# A nanobody against a DUF5615 domain-containing protein

The target is a DUF5615 domain-containing protein from Neopusillimonas, and the sequence used may represent only one domain of it.

Target sequence: MPEHKLFIDECLSPKLVQHAIKAGFYHTTCVRDRGLSGISDAKLAQLLAKENYILITHNSIDFRGHPPGSGGLYKHLAIHSGLICLNSELTISRAIMTELFSAALNKLIELPDLINHAMEVTLKADHTIEIMIYELSSHSDF

The site combines a helical surface with neighbouring strands and a loop. The binder is a nanobody of 114 residues, numbered sequentially along its chain rather than by an antibody scheme.

Starting nanobody: QVQLVESGGGLVQAEGSLRLSCLVSGDILRYYSVGWYRQAPGKQREFVARINFEDYTFYADSVRGRFTISKDNSKKTLYLQMGSLQPEDTAVYYCRLNDYRGYWGQGTQVTVSS

Backbone model:
């Protein structure tokens, strides 16, 4: 099984760190656990790319733009270990974010890596979960 | 692999009650969100209810207050208690694992006579 290093953004519950560890992602951490309080998104993106962490967030626009993939900090990285964006067409809640996080982990187990890709995990209005994976890097346009 | 087997469907009078069961393989209920969908003749499959692995529940507006979703992890069974049934609830009811792959059971028929 590929070893994936996960970094959970401050916008998500820190309880997700333990959830991921119990699911076998033993290198999971977050801003608080790394003592990185106050780090800018730009510095965070560069640090995570250097340390080979997959970023997981629900506040995704700064990292991958709007519409998804059109810009953001990750579009300017030549190489990174991946970005996972949790999205909902319904009202956002902690329970929904936890469900989307779990679905992302279940998909990630199937992948060797997420290098230079973004994964969009979306709760649709019909309560189904959709996953889309696409290239996102300074090379993704050609 | 993933198996979901529904049971408990049948014919029931309007205003009656019925309880559906879904037997699931493995430890699915401990780690995944699961739910119920239904499809009436000539209509698209629609969401009914789901329960996540932290026991939070979600209901379609059309069934809120009449239907109750629950699970028993030790029996590996998902339940749907349906009350105040109306002819519009007539459908095939499907158990579904709510992950990106969307595993479906084979369905159980519920028919509500007027």
């Amino acid at each position: 099984m590929p070893e994936h290093k996960l970094f959970i953004d401050e916008c998500l519950s820190p309880k997700l760190v333990q959830h991921a560890i119990k699911a076998g992602f033993y290198h999971t951490t977050c801003v608080r656990d790394r003592g990185l309080s106050g780090i800018s998104d730009a510095k965070l993106a560069q640090l995570l790319a250097k340390e080979n962490y997959i970023l997981i967030t629900h506040n995704s626009i700064d990292f991958r733009g709007h519409p998804p993939g059109s810009g953001g900090l990750y579009k300017h990285l030549a190489i990174h270990s991946g970005l996972i964006c949790l999205n909902s067409e319904l009202t956002i809640s902690r329970a929904i974010m936890t469900e989307l996080f779990s679905a992302a982990l279940n998909k990630l187990i199937e992948l060797p890596d997420l290098i230079n890709h973004a994964m969009e995990v979306t709760l649709k209005a019909d309560h189904t979960i959709e996953i889309m994976i696409y290239e996102l890097s300074s090379h993704s346009d050609f | 692999q993933v198996q979901l087997v529904e049971s408990g469907g049948g014919l029931v009078q309007a205003e009656g009650s019925l309880r559906l069961s879904c037997l699931v393989s493995g430890d699915i209920l401990r780690y995944y969100s699961v739910g119920w969908y239904r499809q009436a003749p000539g209509k698209q499959r629609e969401f009914v209810a789901r329960i996540n692995f932290e026991d939070y529940t979600f209901y379609a507006d059309s069934v809120r207050g009449r239907f109750t979703i629950s699970k028993d992890n030790s029996k590996k069974t998902l339940y749907l208690q349906m009350g105040s049934l109306q002819p519009e609830d007539t459908a095939v009811y499907y158990c579904r694992l709510n992950d990106y792959r969307g595993y479906w059971g084979q369905g159980t028929q519920v028919t509500v006579s007027s």

All structures and binding effects here are computational predictions, with no experimental measurement behind them.

On the helical side of the site, the nanobody's CDR1 and CDR2 meet target residues from A95 to N106, along with H19. Its framework lies against the target's D126, H127 and T128, while CDR3 extends from there to K107, E110 and I131. Each trial makes one mutation in the working design, the best sequence so far, and is judged against it.

## Trial 1: F53Q

With F53Q introduced, the predicted affinity for the target rises. In CDR2, the phenylalanine rests against the target's H19, T98 and S102, whereas glutamine keeps only S102. Elsewhere, the binder's N98 gains contact with target T128 and a hydrogen bond to the backbone of I129. A flexible amide may suit this polar patch better than a ring and let CDR3 settle against the strand. F53Q joins the working design.

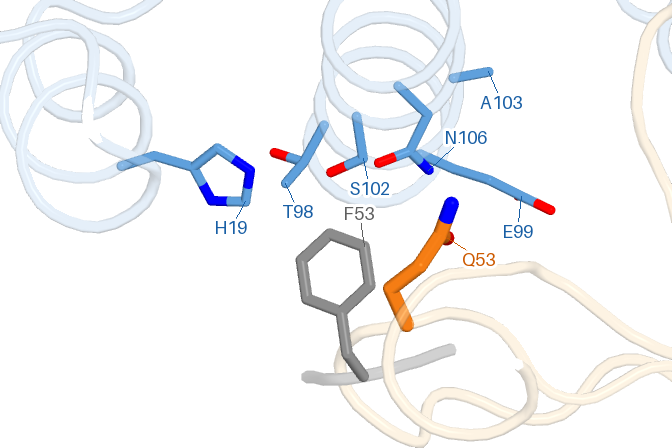
F53Q, with the old side chain in gray, the new one in orange, and target residues including H19, T98 and S102 in blue. Only one of the repeated predictions is pictured each time, with dashes for its possible hydrogen bonds; the description keeps to bonds found in a majority of the models.

## Trial 2: R96N

If you make R96N in this binder, predicted binding goes down. The CDR3 arginine lies against the target's T128, but asparagine makes no lasting contact with the target. The shorter side chain probably cannot reach the strand, so R96 stays.

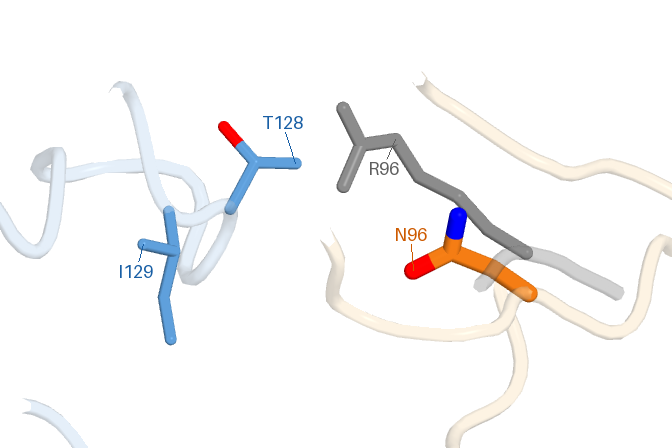
R96N beside target residues T128 and I129.

## Trial 3: Y100R

The Y100R variant is predicted to bind far less strongly. This CDR3 tyrosine sits against the target's K107 and I131 and forms hydrogen bonds with K107 and E110. With arginine, the complex can no longer be modelled reliably, so no new contacts can be described. Arginine might seem a natural partner for E110, but it would also bring positive charge toward K107 and remove the ring from I131. Y100 is retained.

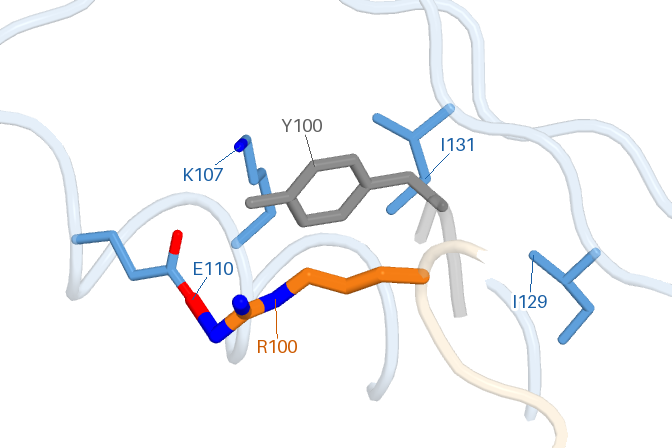
Y100R with target residues K107, E110, I129 and I131.

## Trial 4: E54T

With E54T in CDR2, the computed affinity falls. The glutamate touches the target's T98, while threonine has no consistent partner. Either the lost reach or the lost charge could be responsible, and this mutation cannot separate them. The working design keeps E54.

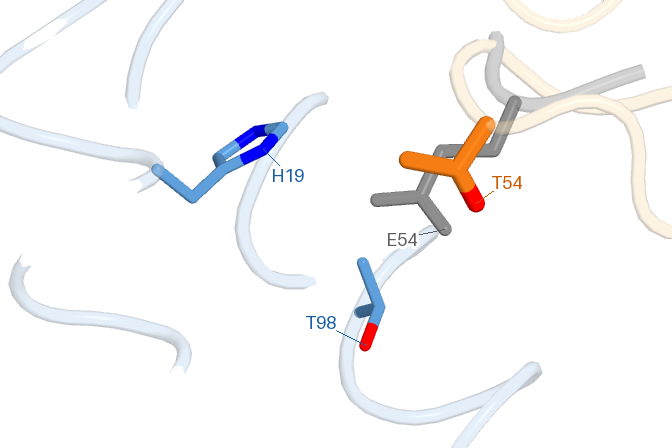
E54T near target residues H19 and T98.

## Trial 5: Y56D

Make Y56D, and predicted binding goes up. Tyrosine and aspartate both contact the target's A95 from CDR2, so the contacts alone do not explain the gain. A small acidic group may be more at home near the target's positively charged R94, although no salt bridge is seen. The working design now carries F53Q/Y56D.

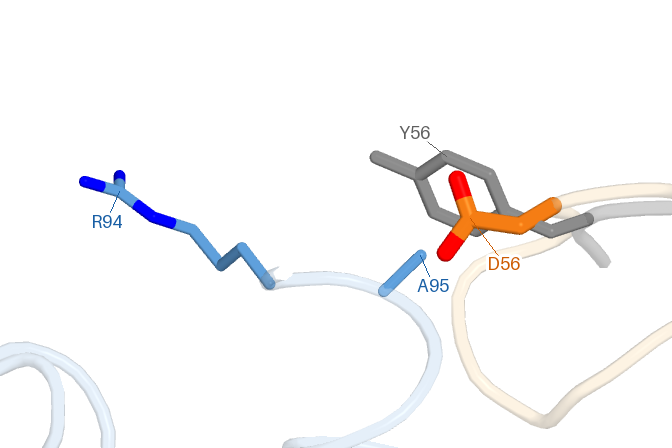
Y56D beside target residues R94 and A95.

## Trial 6: F58Y

The F58Y variant is expected to bind less strongly. The phenylalanine, in CDR2, leans on the target's I96; tyrosine contacts H127 instead. Accommodating the added hydroxyl seems to cost the ring a good hydrophobic partner, with no hydrogen bond to the target in return. F58 stays.

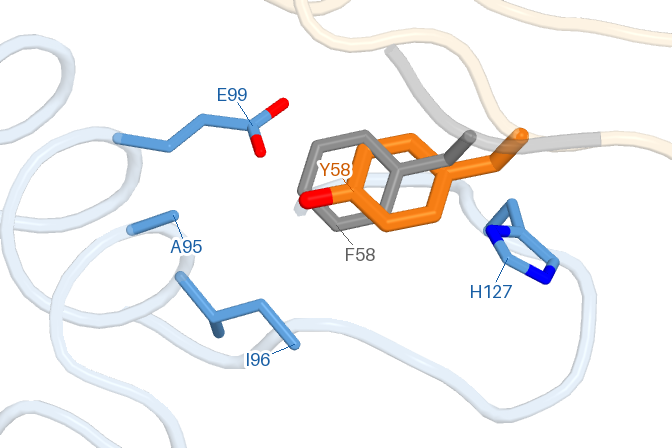
F58Y with target residues A95, I96, E99 and H127.

## Trial 7: Y100Q

With Y100Q introduced, the modelled affinity falls. Glutamine still reaches the target's I131, but the tyrosine's contact with K107 and its hydrogen bond to E110 are gone. An amide can form hydrogen bonds in principle, yet it apparently cannot replace a broad ring that holds a hydroxyl at the right distance. Tyrosine remains.

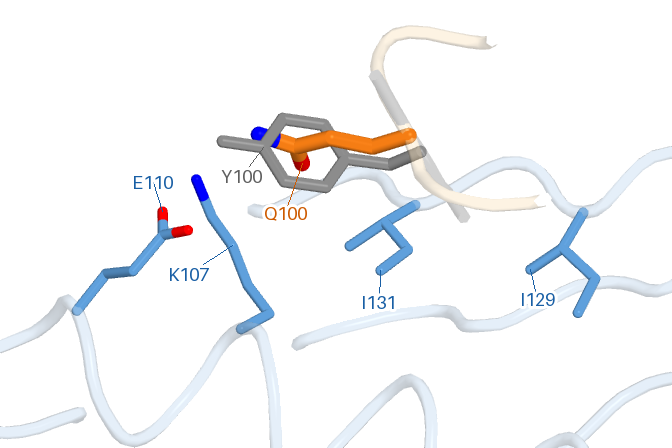
Y100Q with target residues K107, E110, I129 and I131.

## Trial 8: N98H

If you make N98H, predicted binding goes down sharply. In CDR3, the asparagine forms hydrogen bonds to the backbone of target H127 and I129 and nestles against T128 and I129. Histidine keeps the H127 bond, touches H127 and I129, and adds a hydrogen bond to target E99. However, it gives up the I129 backbone bond and the T128 contact, and the binder's R50 loses touch with target L123.

The compact amide probably matches the strand edge in a way the bulkier ring cannot, and the new bond does not make up for that. N98 is kept.

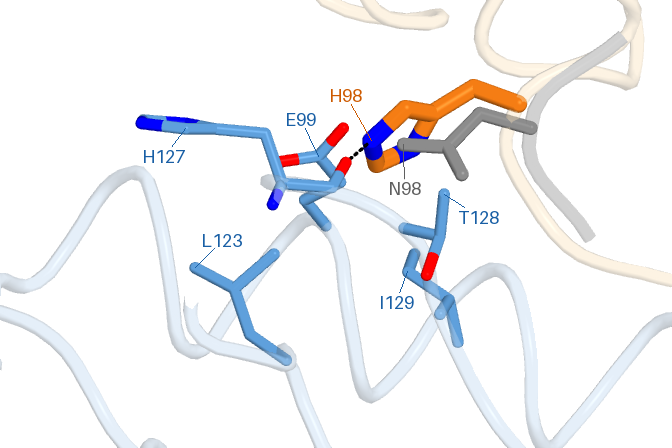
N98H among target residues E99, L123, H127, T128 and I129.

## Trial 9: Y100M

The Y100M variant is predicted to bind less strongly. Methionine holds no stable contact with the target, forfeiting the tyrosine's interactions with K107, I131 and E110. Taken with the arginine and glutamine results, this suggests that neither length, polarity nor hydrophobicity is enough alone. Tyrosine, which combines a flat nonpolar face with a polar tip, stays in place.

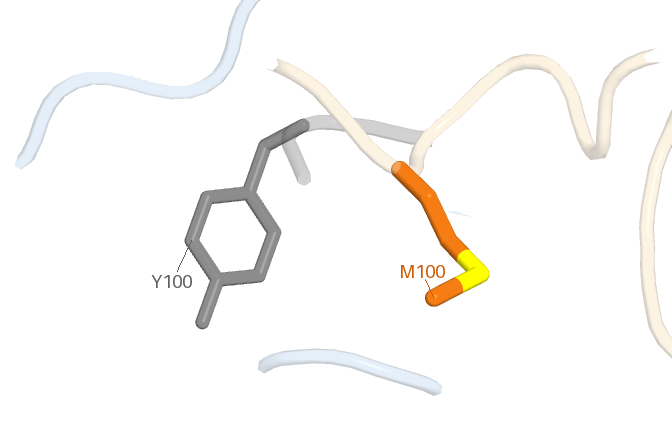
Y100M, with the old binder laid onto the new pose and no target residue close enough to be drawn.

## Trial 10: Y32Q

With Y32Q introduced, the predicted affinity falls steeply. The CDR1 tyrosine rests on the target's N106, which glutamine only grazes. A new hydrogen bond between binder Q53 and target S102 does not compensate. The drop is large for so modest a change in contacts, hinting that the ring also supports the binder's own loops. Y32 is retained.

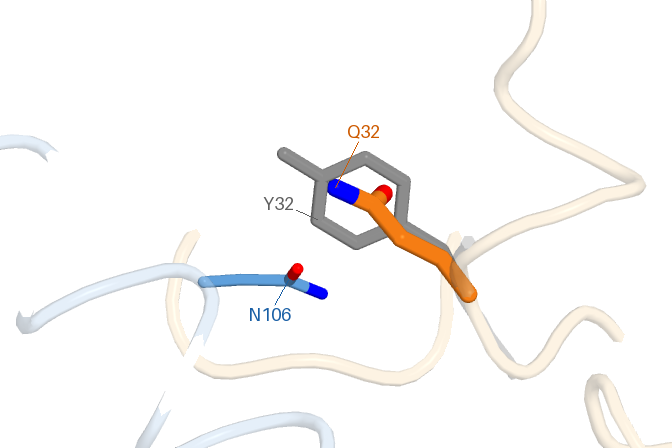
Y32Q beside target residue N106.

## Trial 11: R50F

Make R50F, and computed binding goes down drastically. This CDR2 arginine ties the helical and strand sides of the site together, forming a salt bridge with target E99, a hydrogen bond to H127 and a contact with L123. The phenylalanine variant yields no dependable binding arrangement. Its ring can supply neither polar interaction and would probably leave the target's E99 without a countercharge. R50 stays.

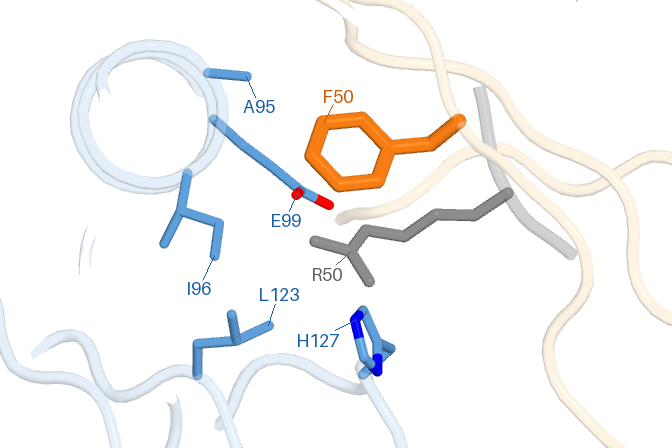
R50F with target residues A95, I96, E99, L123 and H127.

## Trial 12: E54D

The E54D variant is expected to bind less strongly. Both acids merely brush the target's H19 and T98, so the contacts offer little explanation. Since aspartate keeps the charge and, like threonine, fares worse, glutamate's extra length may be what matters. The working design again keeps E54.

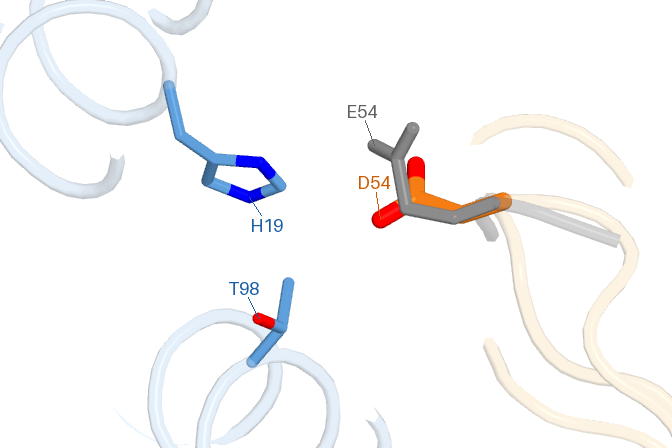
E54D near target residues H19 and T98.

## Trial 13: N52T

With N52T introduced, the predicted affinity rises. Both side chains lie against the target's E99, and no new contact accounts for the improvement. Threonine's branched shape may fit this spot more snugly or steady CDR2. The mutation is carried forward, making the working design N52T/F53Q/Y56D.

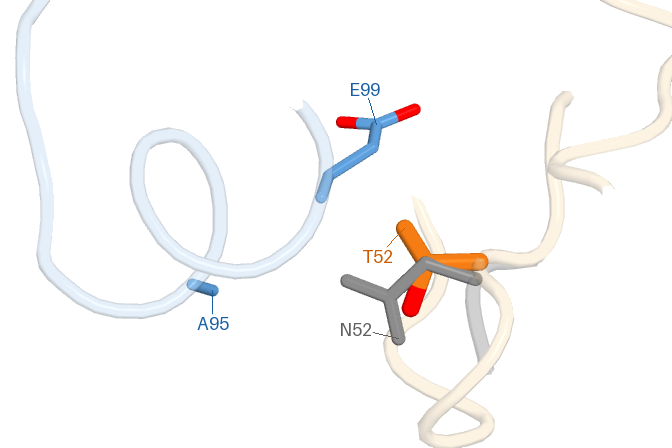
N52T beside target residues A95 and E99.

## Trial 14: Y32W

If you make Y32W, predicted binding stays about where it was. Tryptophan keeps the contact with target N106 and spreads onto A103, K107 and I131. The binder's Y31 also comes against N106, while its Q53 meets target E99 and forms a hydrogen bond to that residue's backbone. The broader footprint brings no clear benefit, perhaps because fitting the larger ring has a cost of its own. Y32W is not adopted.

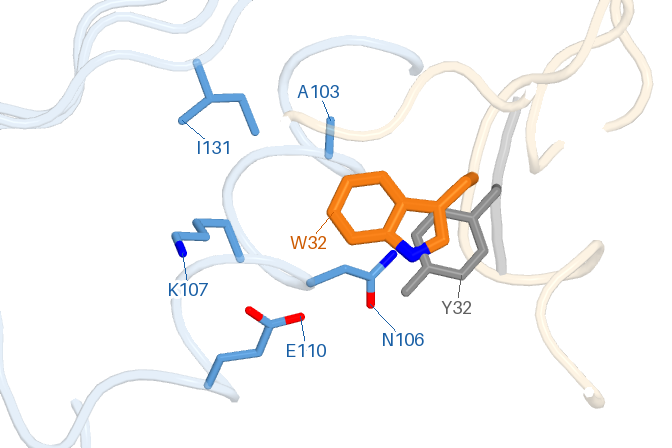
Y32W with target residues A103, N106, K107, E110 and I131.

## Trial 15: Y32L

The Y32L variant is predicted to bind about as strongly as the working design. Leucine makes only glancing contact with the target's N106. Binder Q53 gains the same interactions with target E99 as in the tryptophan variant, while binder N98 loses its backbone hydrogen bonds to H127 and I129 and its contact with I129. These changes may offset one another.

Leucine and glutamine both largely lose N106, yet only glutamine fares badly. Hydrophobic bulk may therefore matter more here than that contact or an aromatic ring, although glutamine was tried before N52T was added. Y32 stays.

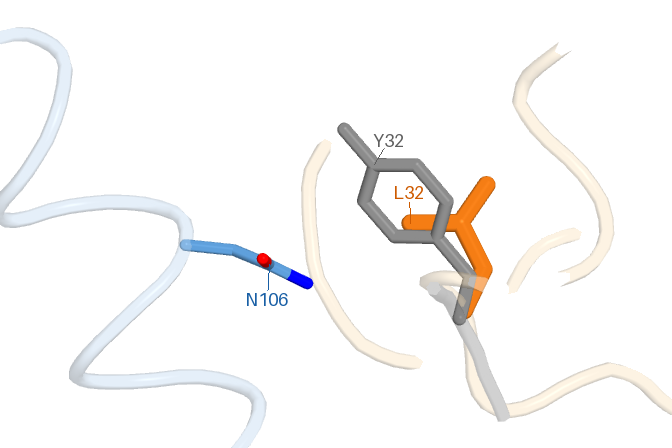
Y32L beside target residue N106.

## Trial 16: D99E

With D99E introduced in CDR3, the computed affinity holds roughly steady. The binder's aspartate only skims the target's I129. The longer glutamate brings its negative charge close to target E110, and the binder's Y100 loses its hydrogen bond to that residue. Both changes look unfavorable, and the contacts do not show why they cost so little. D99 is kept.

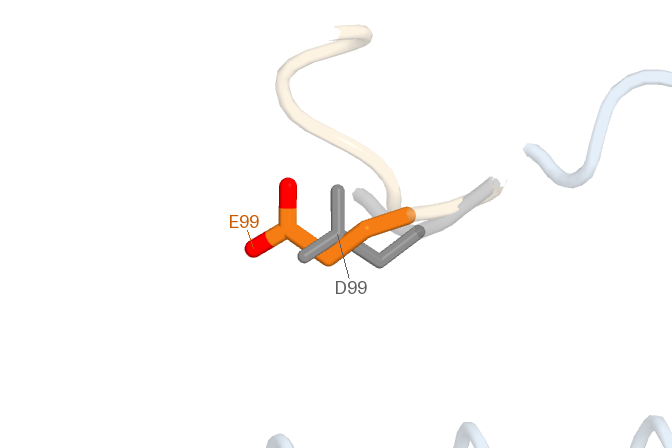
D99E in the binder, with no target residue close enough to be drawn.

## The final design

The best design overall is N52T/F53Q/Y56D, with all three mutations in CDR2. It is predicted to bind far more strongly than the starting nanobody, and its interface is modelled with confidence.

Final nanobody: QVQLVESGGGLVQAEGSLRLSCLVSGDILRYYSVGWYRQAPGKQREFVARITQEDDTFYADSVRGRFTISKDNSKKTLYLQMGSLQPEDTAVYYCRLNDYRGYWGQGTQVTVSS

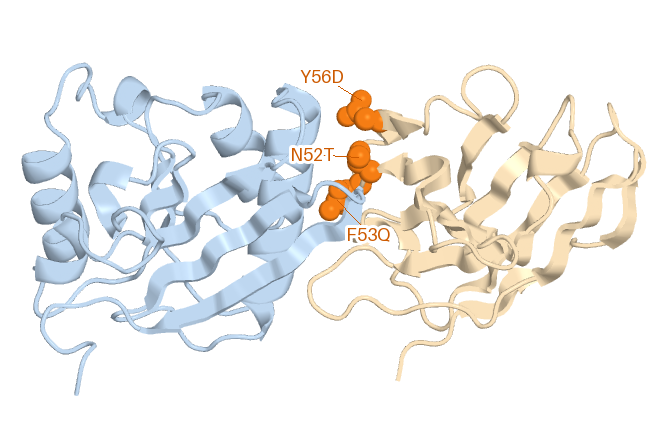
The whole final complex, with the target in pale blue, the binder in pale orange and the side chains that differ from the start as orange spheres.

## What this target wants from a binder

The predictions favor a precisely matched core. Binder R50 supplies a long, positive side chain for target E99 and H127. N98 offers a compact amide to the backbone of target H127 and I129, and Y100 lays a ring against K107 and I131 with a hydroxyl for E110. Position 32, beside target N106, appears to need hydrophobic bulk, with tyrosine, tryptophan and leucine performing similarly.

Around this core, the models prefer a plain phenyl ring at binder position 58 for target I96, and the long side chains of R96 and E54. Binder S33, Y37, F47 and R101 also contact target E99, D126, H127, T128 or E110, but were never varied, so their importance is untested. Along the helix bearing target A95, E99 and S102, the predictions favor threonine at binder position 52 and polar side chains in place of rings at 53 and 56.

The changes they discourage most are phenylalanine at binder position 50, histidine at 98, arginine at 100 and glutamine at 32. Shortening position 54 or 96, adding a hydroxyl at 58, or placing glutamine or methionine at 100 also lowers predicted binding. A larger footprint is no guarantee of improvement: the favored mutations match local shape and polarity while leaving the core intact.